Side-chain replacements in a minibinder against a DUF2200 domain-containing protein

The target is a DUF2200 domain-containing protein: MNKATNHNERIRTMTFASVYPHYVAKIEKKGRTKAELHQVITWLTGYDEADILRHIRENSTFETFFAEATLNPNASLITGVICGYRVEEIEDPLTQQVRYLDKLVDELAKGRKMEKILRAS

The starting minibinder is: MTVEELVEEVEDIGRKLERLMREFRRMRREREPGAEDVESDAETVAMEADLLAKQPVPGLLREAGGDREARRQLLEALRVLQRMYRRFLRMLSQ

Predicted starting complex, target first:
Amino acid sequence: MNKATNHNERIRTMTFASVYPHYVAKIEKKGRTKAELHQVITWLTGYDEADILRHIRENSTFETFFAEATLNPNASLITGVICGYRVEEIEDPLTQQVRYLDKLVDELAKGRKMEKILRAS
Amino acid sequence: MTVEELVEEVEDIGRKLERLMREFRRMRREREPGAEDVESDAETVAMEADLLAKQPVPGLLREAGGDREARRQLLEALRVLQRMYRRFLRMLSQ
Repeated sequence: MNKATNHNERIRTMTFASVYPHYVAKIEKKGRTKAELHQVITWLTGYDEADILRHIRENSTFETFFAEATLNPNASLITGVICGYRVEEIEDPLTQQVRYLDKLVDELAKGRKMEKILRAS
Repeated sequence: MTVEELVEEVEDIGRKLERLMREFRRMRREREPGAEDVESDAETVAMEADLLAKQPVPGLLREAGGDREARRQLLEALRVLQRMYRRFLRMLSQ
């Protein structure tokens, strides 16, 4: 935990394109679809299909990816644990945004209903 | 990111992944509910190991130049990361 600065710096330089195939593999082995993955990404970021594909093509860092996004105002309703951290307790904004995405992808892989994943106000 | 920071991250990831893989195998053996949550967490940590091996390590190797100590540390870190990822993939392929 005192290593949060190292972790935050690593997150800043990771690219969406490098993570995307891992997300696809994670959810497809559980019977979910790429279309459902894109629904989750769209809900969180405001990106349409063309935006998602552009960030993959351009190899956007997560810093750029989230800086250009319109984060869903209900993102703060995303709570719970991912990889030993409570998402709502993460202090670094970019790290939290990436973990929001990780958490939603995790819920998709675990078979949660889409209407529960896409938090409603 | 510095070489020291990378080495610390590799050690943290290694501890997390080993714990998660051990827990997953135990839960599966005992048919304990919730094993898929542990599997999912392990998959996320393994992804981070794969990404470290593909991005920060090559960059730091370029920056190290002729620094033998830094290069040795980075190559060992790379070897550890690749082994972690391969072990995780083997676990899933049962």

All structures and binding outcomes here are computed predictions rather than measurements.

Relative to the starting design, D37Y is predicted to strongly disfavor complex formation. D37, in binder helix 2, lies against target K110 and forms a salt bridge with it. Tyrosine gives up that charge and adds bulk, either of which may matter, but the variant cannot be placed reliably on the target, so its contacts are unknown. The start remains the working design.

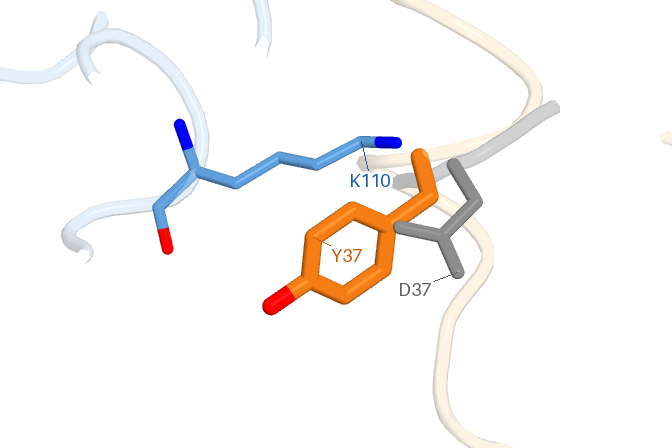
D37Y is overlaid on the earlier design's pose beside target K110, with the old side chain gray, the new one orange and the target blue. Only one of the repeated predictions is pictured each time, with dashes for its possible hydrogen bonds; only those that persist from model to model count as bonds in the text.

Predicted binding after K16F/E36D is on par with that of the working design. Binder K16, in helix 1, hydrogen-bonds to target Y85, while E36, in helix 2, only grazes target K30 and K110. Neither new residue keeps a stable contact, which suggests that the old ones are dispensable. The pair is not kept.

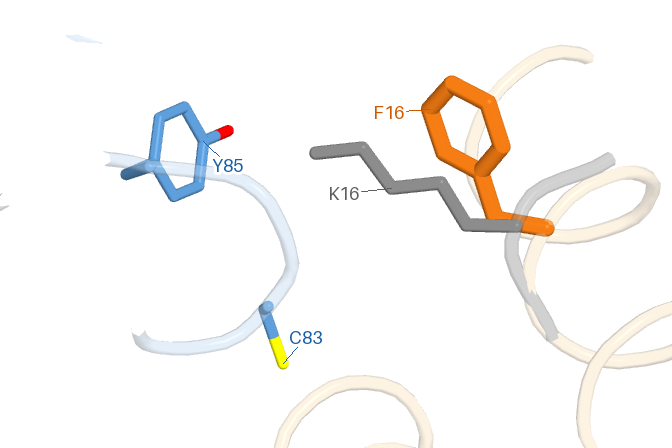
K16F is shown with target C83 and Y85.

In the modelled complex, T44D/E48W binds less favorably than the working design. In helix 2, W48 trades the glutamate's salt bridges to target R10 and R99 for packing against target I11, M14, V98 and R99. Binder D44 still touches target C83 and gains a salt bridge to K26, but sits near the target's negative D106. That repulsion may contribute, though neither replacement can be blamed alone. Both are dropped.

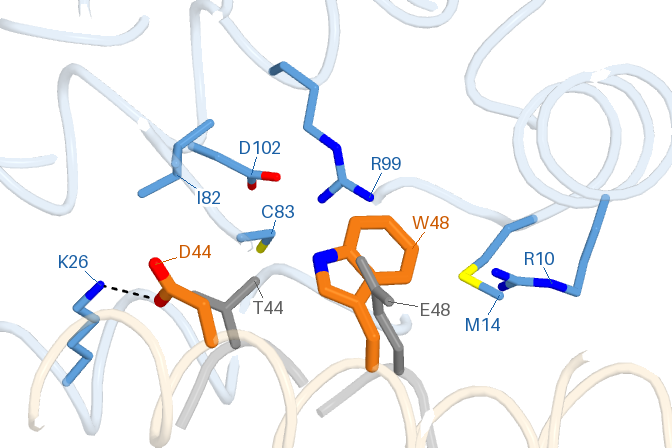
T44D/E48W is shown with target R10, M14, K26, I82, C83, R99 and D102.

The M1Q/Q55R design's predicted grip on the target is tighter than before. The binder's first residue moves from target R10 to N6. In helix 2, Q55 only brushes target T13, M14, T15 and S18, and R55 finds no lasting partner. These contacts do not explain the gain. Both replacements enter the working design.

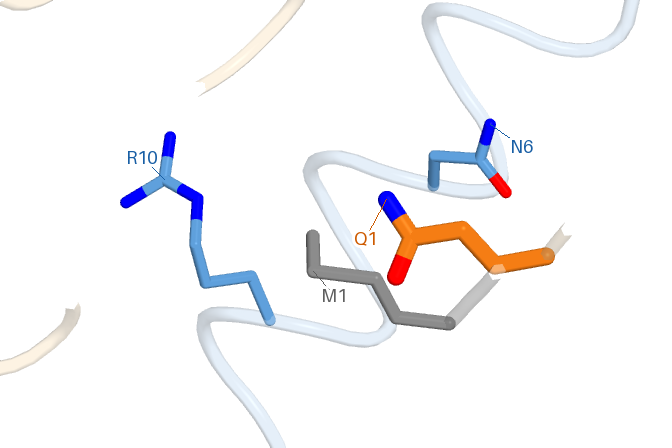
M1Q is shown with target N6 and R10.

The next replacement is D50Y, and the computed outcome is a large decline in binding. Binder D50, in helix 2, rests against target H22 and hydrogen-bonds to it. Tyrosine keeps only the packing, and binder D41 and L51 lose their hold on target C83 and M14, respectively. The ring seems to fit poorly in this setting, and the design is set aside.

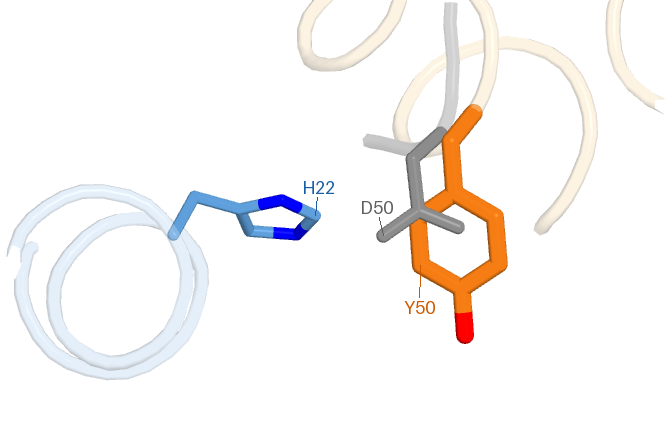
D50Y is shown with target H22.

Relative to the working design, E9F is predicted to disfavor complex formation. In helix 1, both side chains lie against target R10, but only glutamate can form a salt bridge with it. The charge is probably what counts, and E9 stays.

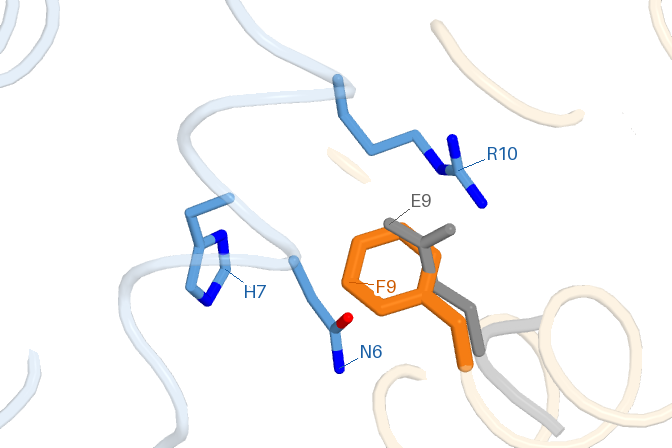
E9F is shown with target N6, H7 and R10.

Computed binding after E5I/I13E is worse than that of the working design. In helix 1, E5 has only marginal contact with target M1 and N6, and I5 has none that persists. Binder E13 turns a glancing contact with target R10 into a salt bridge. That looks favorable, so the contacts leave the decline unexplained. Neither replacement is kept.

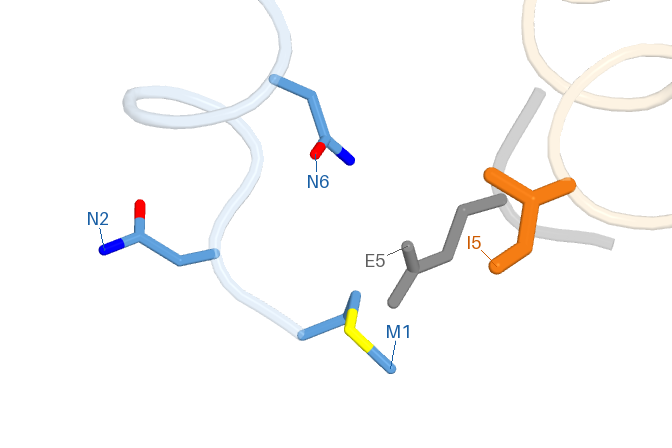
E5I is shown with target M1, N2 and N6.

When modelled, the E39D design binds far less favorably than the working design. Binder E39, in helix 2, forms salt bridges with target K29 and K30. Aspartate has the same charge but is one methylene shorter, so it may not reach them, and it is also a poorer helix former. With no dependable bound structure, these reasons are tentative. E39 stays.

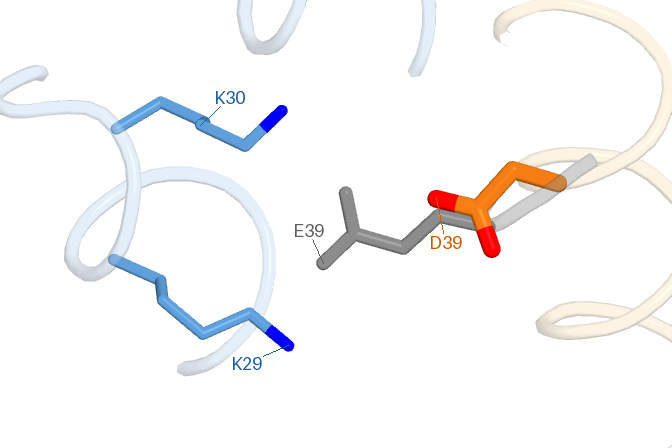
E39D is shown with target K29 and K30.

The E43Q/M47N design's expected grip is much looser than before. In helix 2, E43 lies along target K26 and pairs with K29, while M47 packs against target V19 and H22. The replacements remove a charge and a hydrophobic side chain together. Either loss could be responsible, and no reliable arrangement of the complex emerges. Both are discarded.

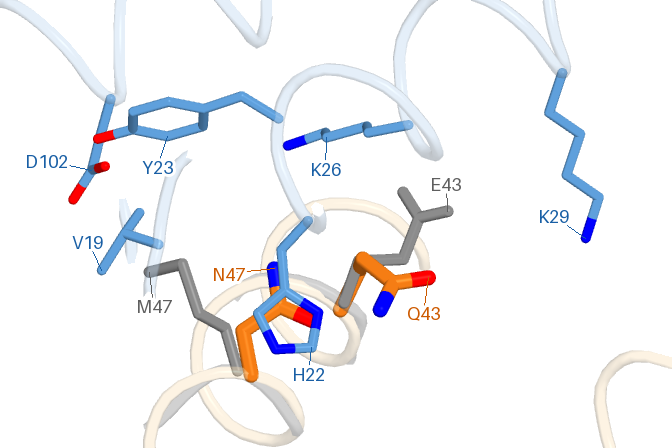
E43Q/M47N is shown with target V19, H22, Y23, K26, K29 and D102.

The next design carries E48W/D50Y, and the predicted outcome is an improvement in binding. Binder W48 gives up the salt bridges to target R10 and R99, settles among target M14, C83, V98, R99 and D102, and hydrogen-bonds to D102. Tryptophan suits such a site, offering a broad nonpolar face and a ring NH for bonding. Binder Y50 again touches target H22 without the aspartate's hydrogen bond. The binder also shifts, losing salt bridges from its D12, D37 and E39.

Both replacements appeared earlier in designs that fared worse, D50Y alone and E48W with T44D. Their value thus seems to depend on their neighbors, perhaps because the shifted pose accommodates both rings. The pair is carried forward.

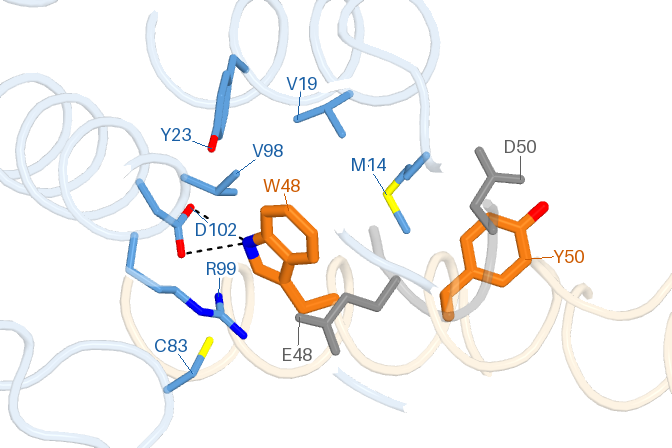
E48W/D50Y is shown with target M14, V19, Y23, C83, V98, R99 and D102.

Relative to the working design, P56E is predicted to favor complex formation. The helix 2 proline rests against target R10, and glutamate keeps that contact while adding a salt bridge. This pairing is a plausible cause, though removing proline may also help the helix. Elsewhere, binder D41 leaves target D106 and K110 to hydrogen-bond with the backbone of target C83. E56 joins the working design.

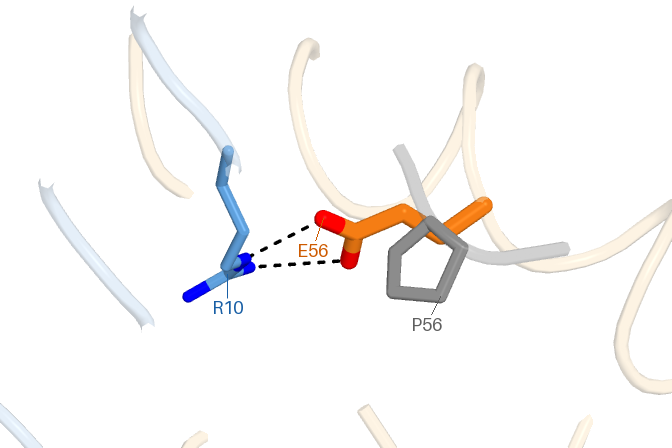
P56E is shown with target R10.

Modelled binding after D41M/F88Y is about level with that of the working design. In helix 2, M41 exchanges the hydrogen bond to the target C83 backbone for packing against target V81, possibly an even trade. In helix 3, Y88 retains the backbone hydrogen bond that F88 makes to target K29. The working design is unchanged.

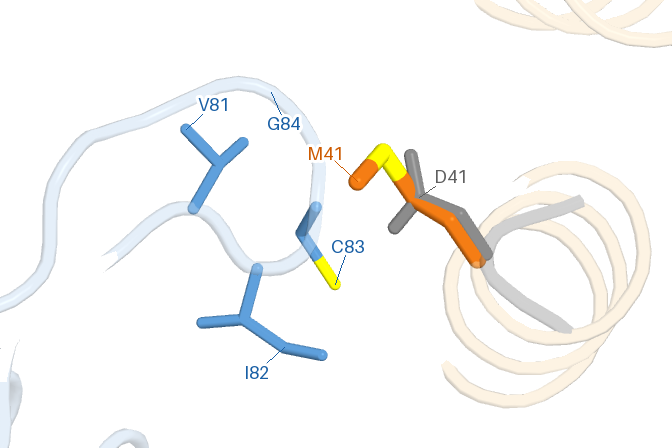
D41M is shown with target V81, I82, C83 and G84.

In the computed complex, D41L/A53H binds far less favorably than the working design. Binder L41 touches target C83 without the aspartate's hydrogen bond, while position 53, also in helix 2, only skims target R10 before and after. Methionine lost the same bond without evident cost, so that loss alone is a weak explanation. Leucine's branched shape or histidine's bulk may disturb the fit, since binder S40 also loses a hydrogen bond to target K26. Neither is kept.

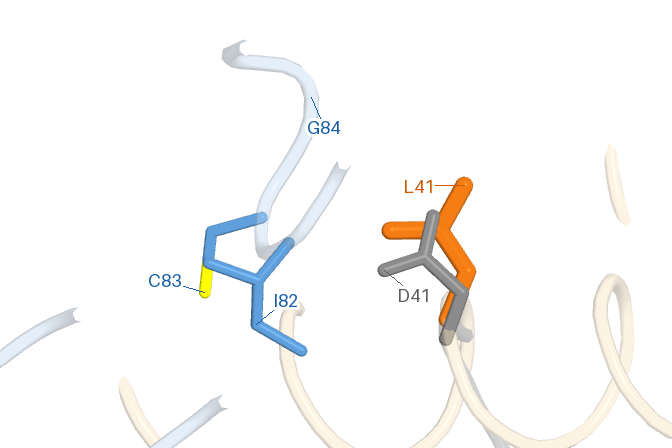
D41L is shown with target I82, C83 and G84.

The V45A design's predicted grip is tighter than before. Both side chains meet target C83 from helix 2, but the smaller alanine may let the helix sit closer. Consistent with that, binder T44 now reaches target D102. Binder D41 also returns from the target C83 backbone to a salt bridge with K110, near the like charge of D106. A45 is carried forward.

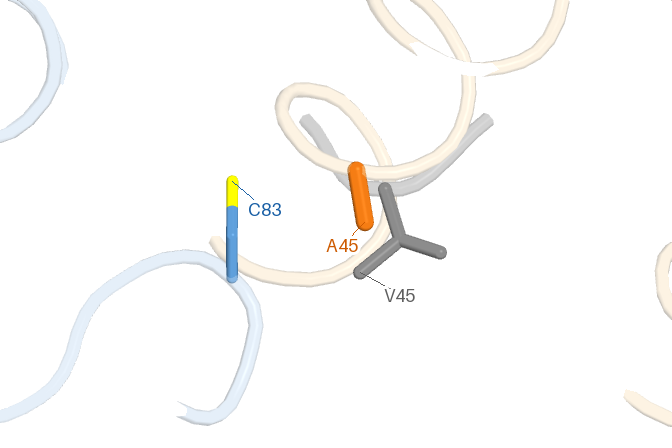
V45A is shown with target C83.

The next replacement is E56D, and the computed outcome is a decline in binding. The salt bridge to target R10 survives, but binder M47 loses contact with target Y23, and binder W48 with target I11. The shorter acid may hold its partner at the expense of packing farther along the helix. E56 stays.

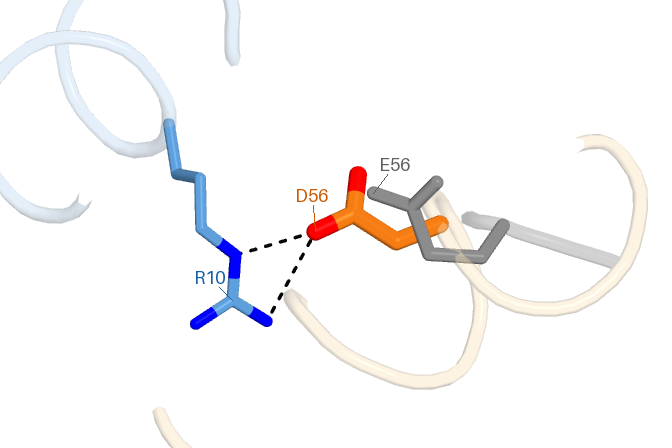
E56D is shown with target R10.

Relative to the working design, S40E is expected to disfavor complex formation. Binder S40, in helix 2, hydrogen-bonds to target K26 and D106 and touches K110. Glutamate gains a salt bridge to K26 but presses a negative charge against D106, which probably outweighs the gain. The replacement is dropped.

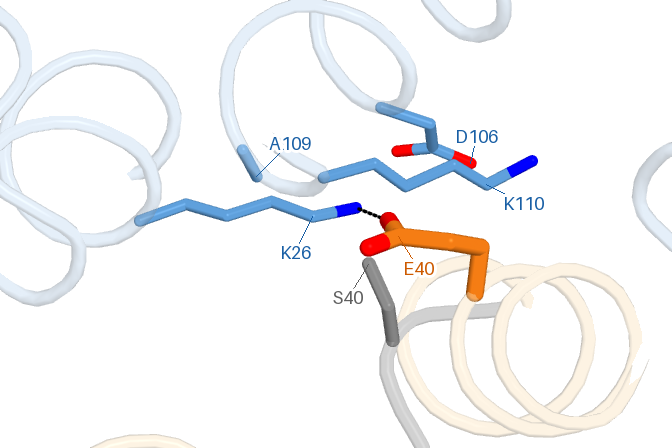
S40E is shown with target K26, D106, A109 and K110.

Predicted binding after S40Y is on par with that of the working design. Tyrosine gives up the serine's hydrogen bonds and instead lies across target D106, A109 and K110. There appears to be room here, which points to charge rather than size as glutamate's problem. S40 stays.

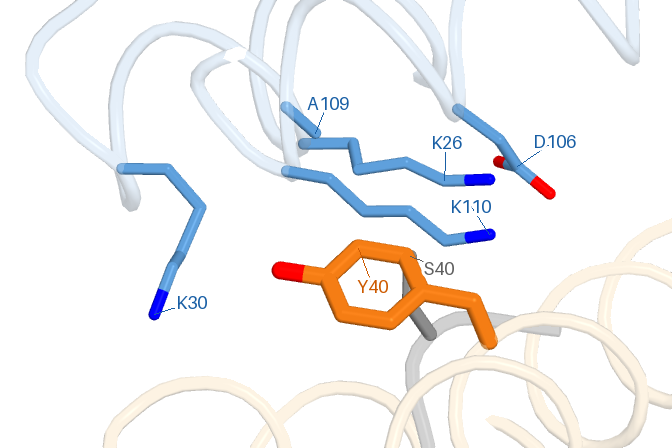
S40Y is shown with target K26, K30, D106, A109 and K110.

In the modelled complex, R55K/Y85L binds far less favorably than the working design. By now binder R55 hydrogen-bonds to the side chain and backbone of target T13 and leans on target M14. Lysine still reaches both residues but loses the backbone bond. Binder Y85, in helix 3, packs against and hydrogen-bonds to target H22, whereas leucine makes no sustained contact. Either loss could drive the decline, and neither replacement is kept.

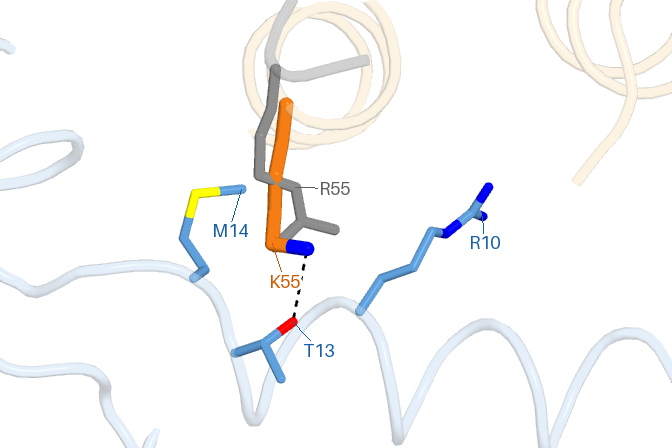
R55K is shown with target R10, T13 and M14.

The best design overall carries M1Q/V45A/E48W/D50Y/Q55R/P56E. It is predicted to bind far better than the start, with a confidently modelled interface.

Its sequence is: QTVEELVEEVEDIGRKLERLMREFRRMRREREPGAEDVESDAETAAMWAYLLAKREVPGLLREAGGDREARRQLLEALRVLQRMYRRFLRMLSQ

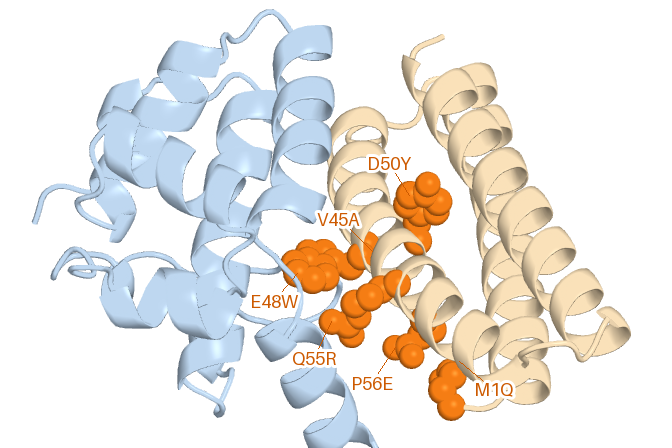
The final complex is shown with the target pale blue, the binder pale orange and side chains that differ from the start as orange spheres.

The predictions favor an interface carried by binder helix 2, with a hydrophobic center. There, binder W48 fits among target I11, M14, V19, F62 and V98 and hydrogen-bonds to D102, while binder M47 and L51 cover target V19 and H22. Binder Y50 and Y85 also meet H22, although the gain from W48 and Y50 is seen only as a pair. A small side chain is preferred at binder position 45, facing target C83.

Around this center, the predictions favor acids of sufficient reach opposite the target's basic residues: binder E9 and E56 for R10, and binder E43 for K29. Binder R55 supplies hydrogen bonds to target T13, though it, E43, M47 and Y85 are changed only within pairs. Binder position 40, beside target D106, does best uncharged, as serine or tyrosine. The predictions argue against an acid there, against swapping binder E9 or D37 for an aromatic ring, against shortening binder E39 or E56, and against introducing Y50 without W48.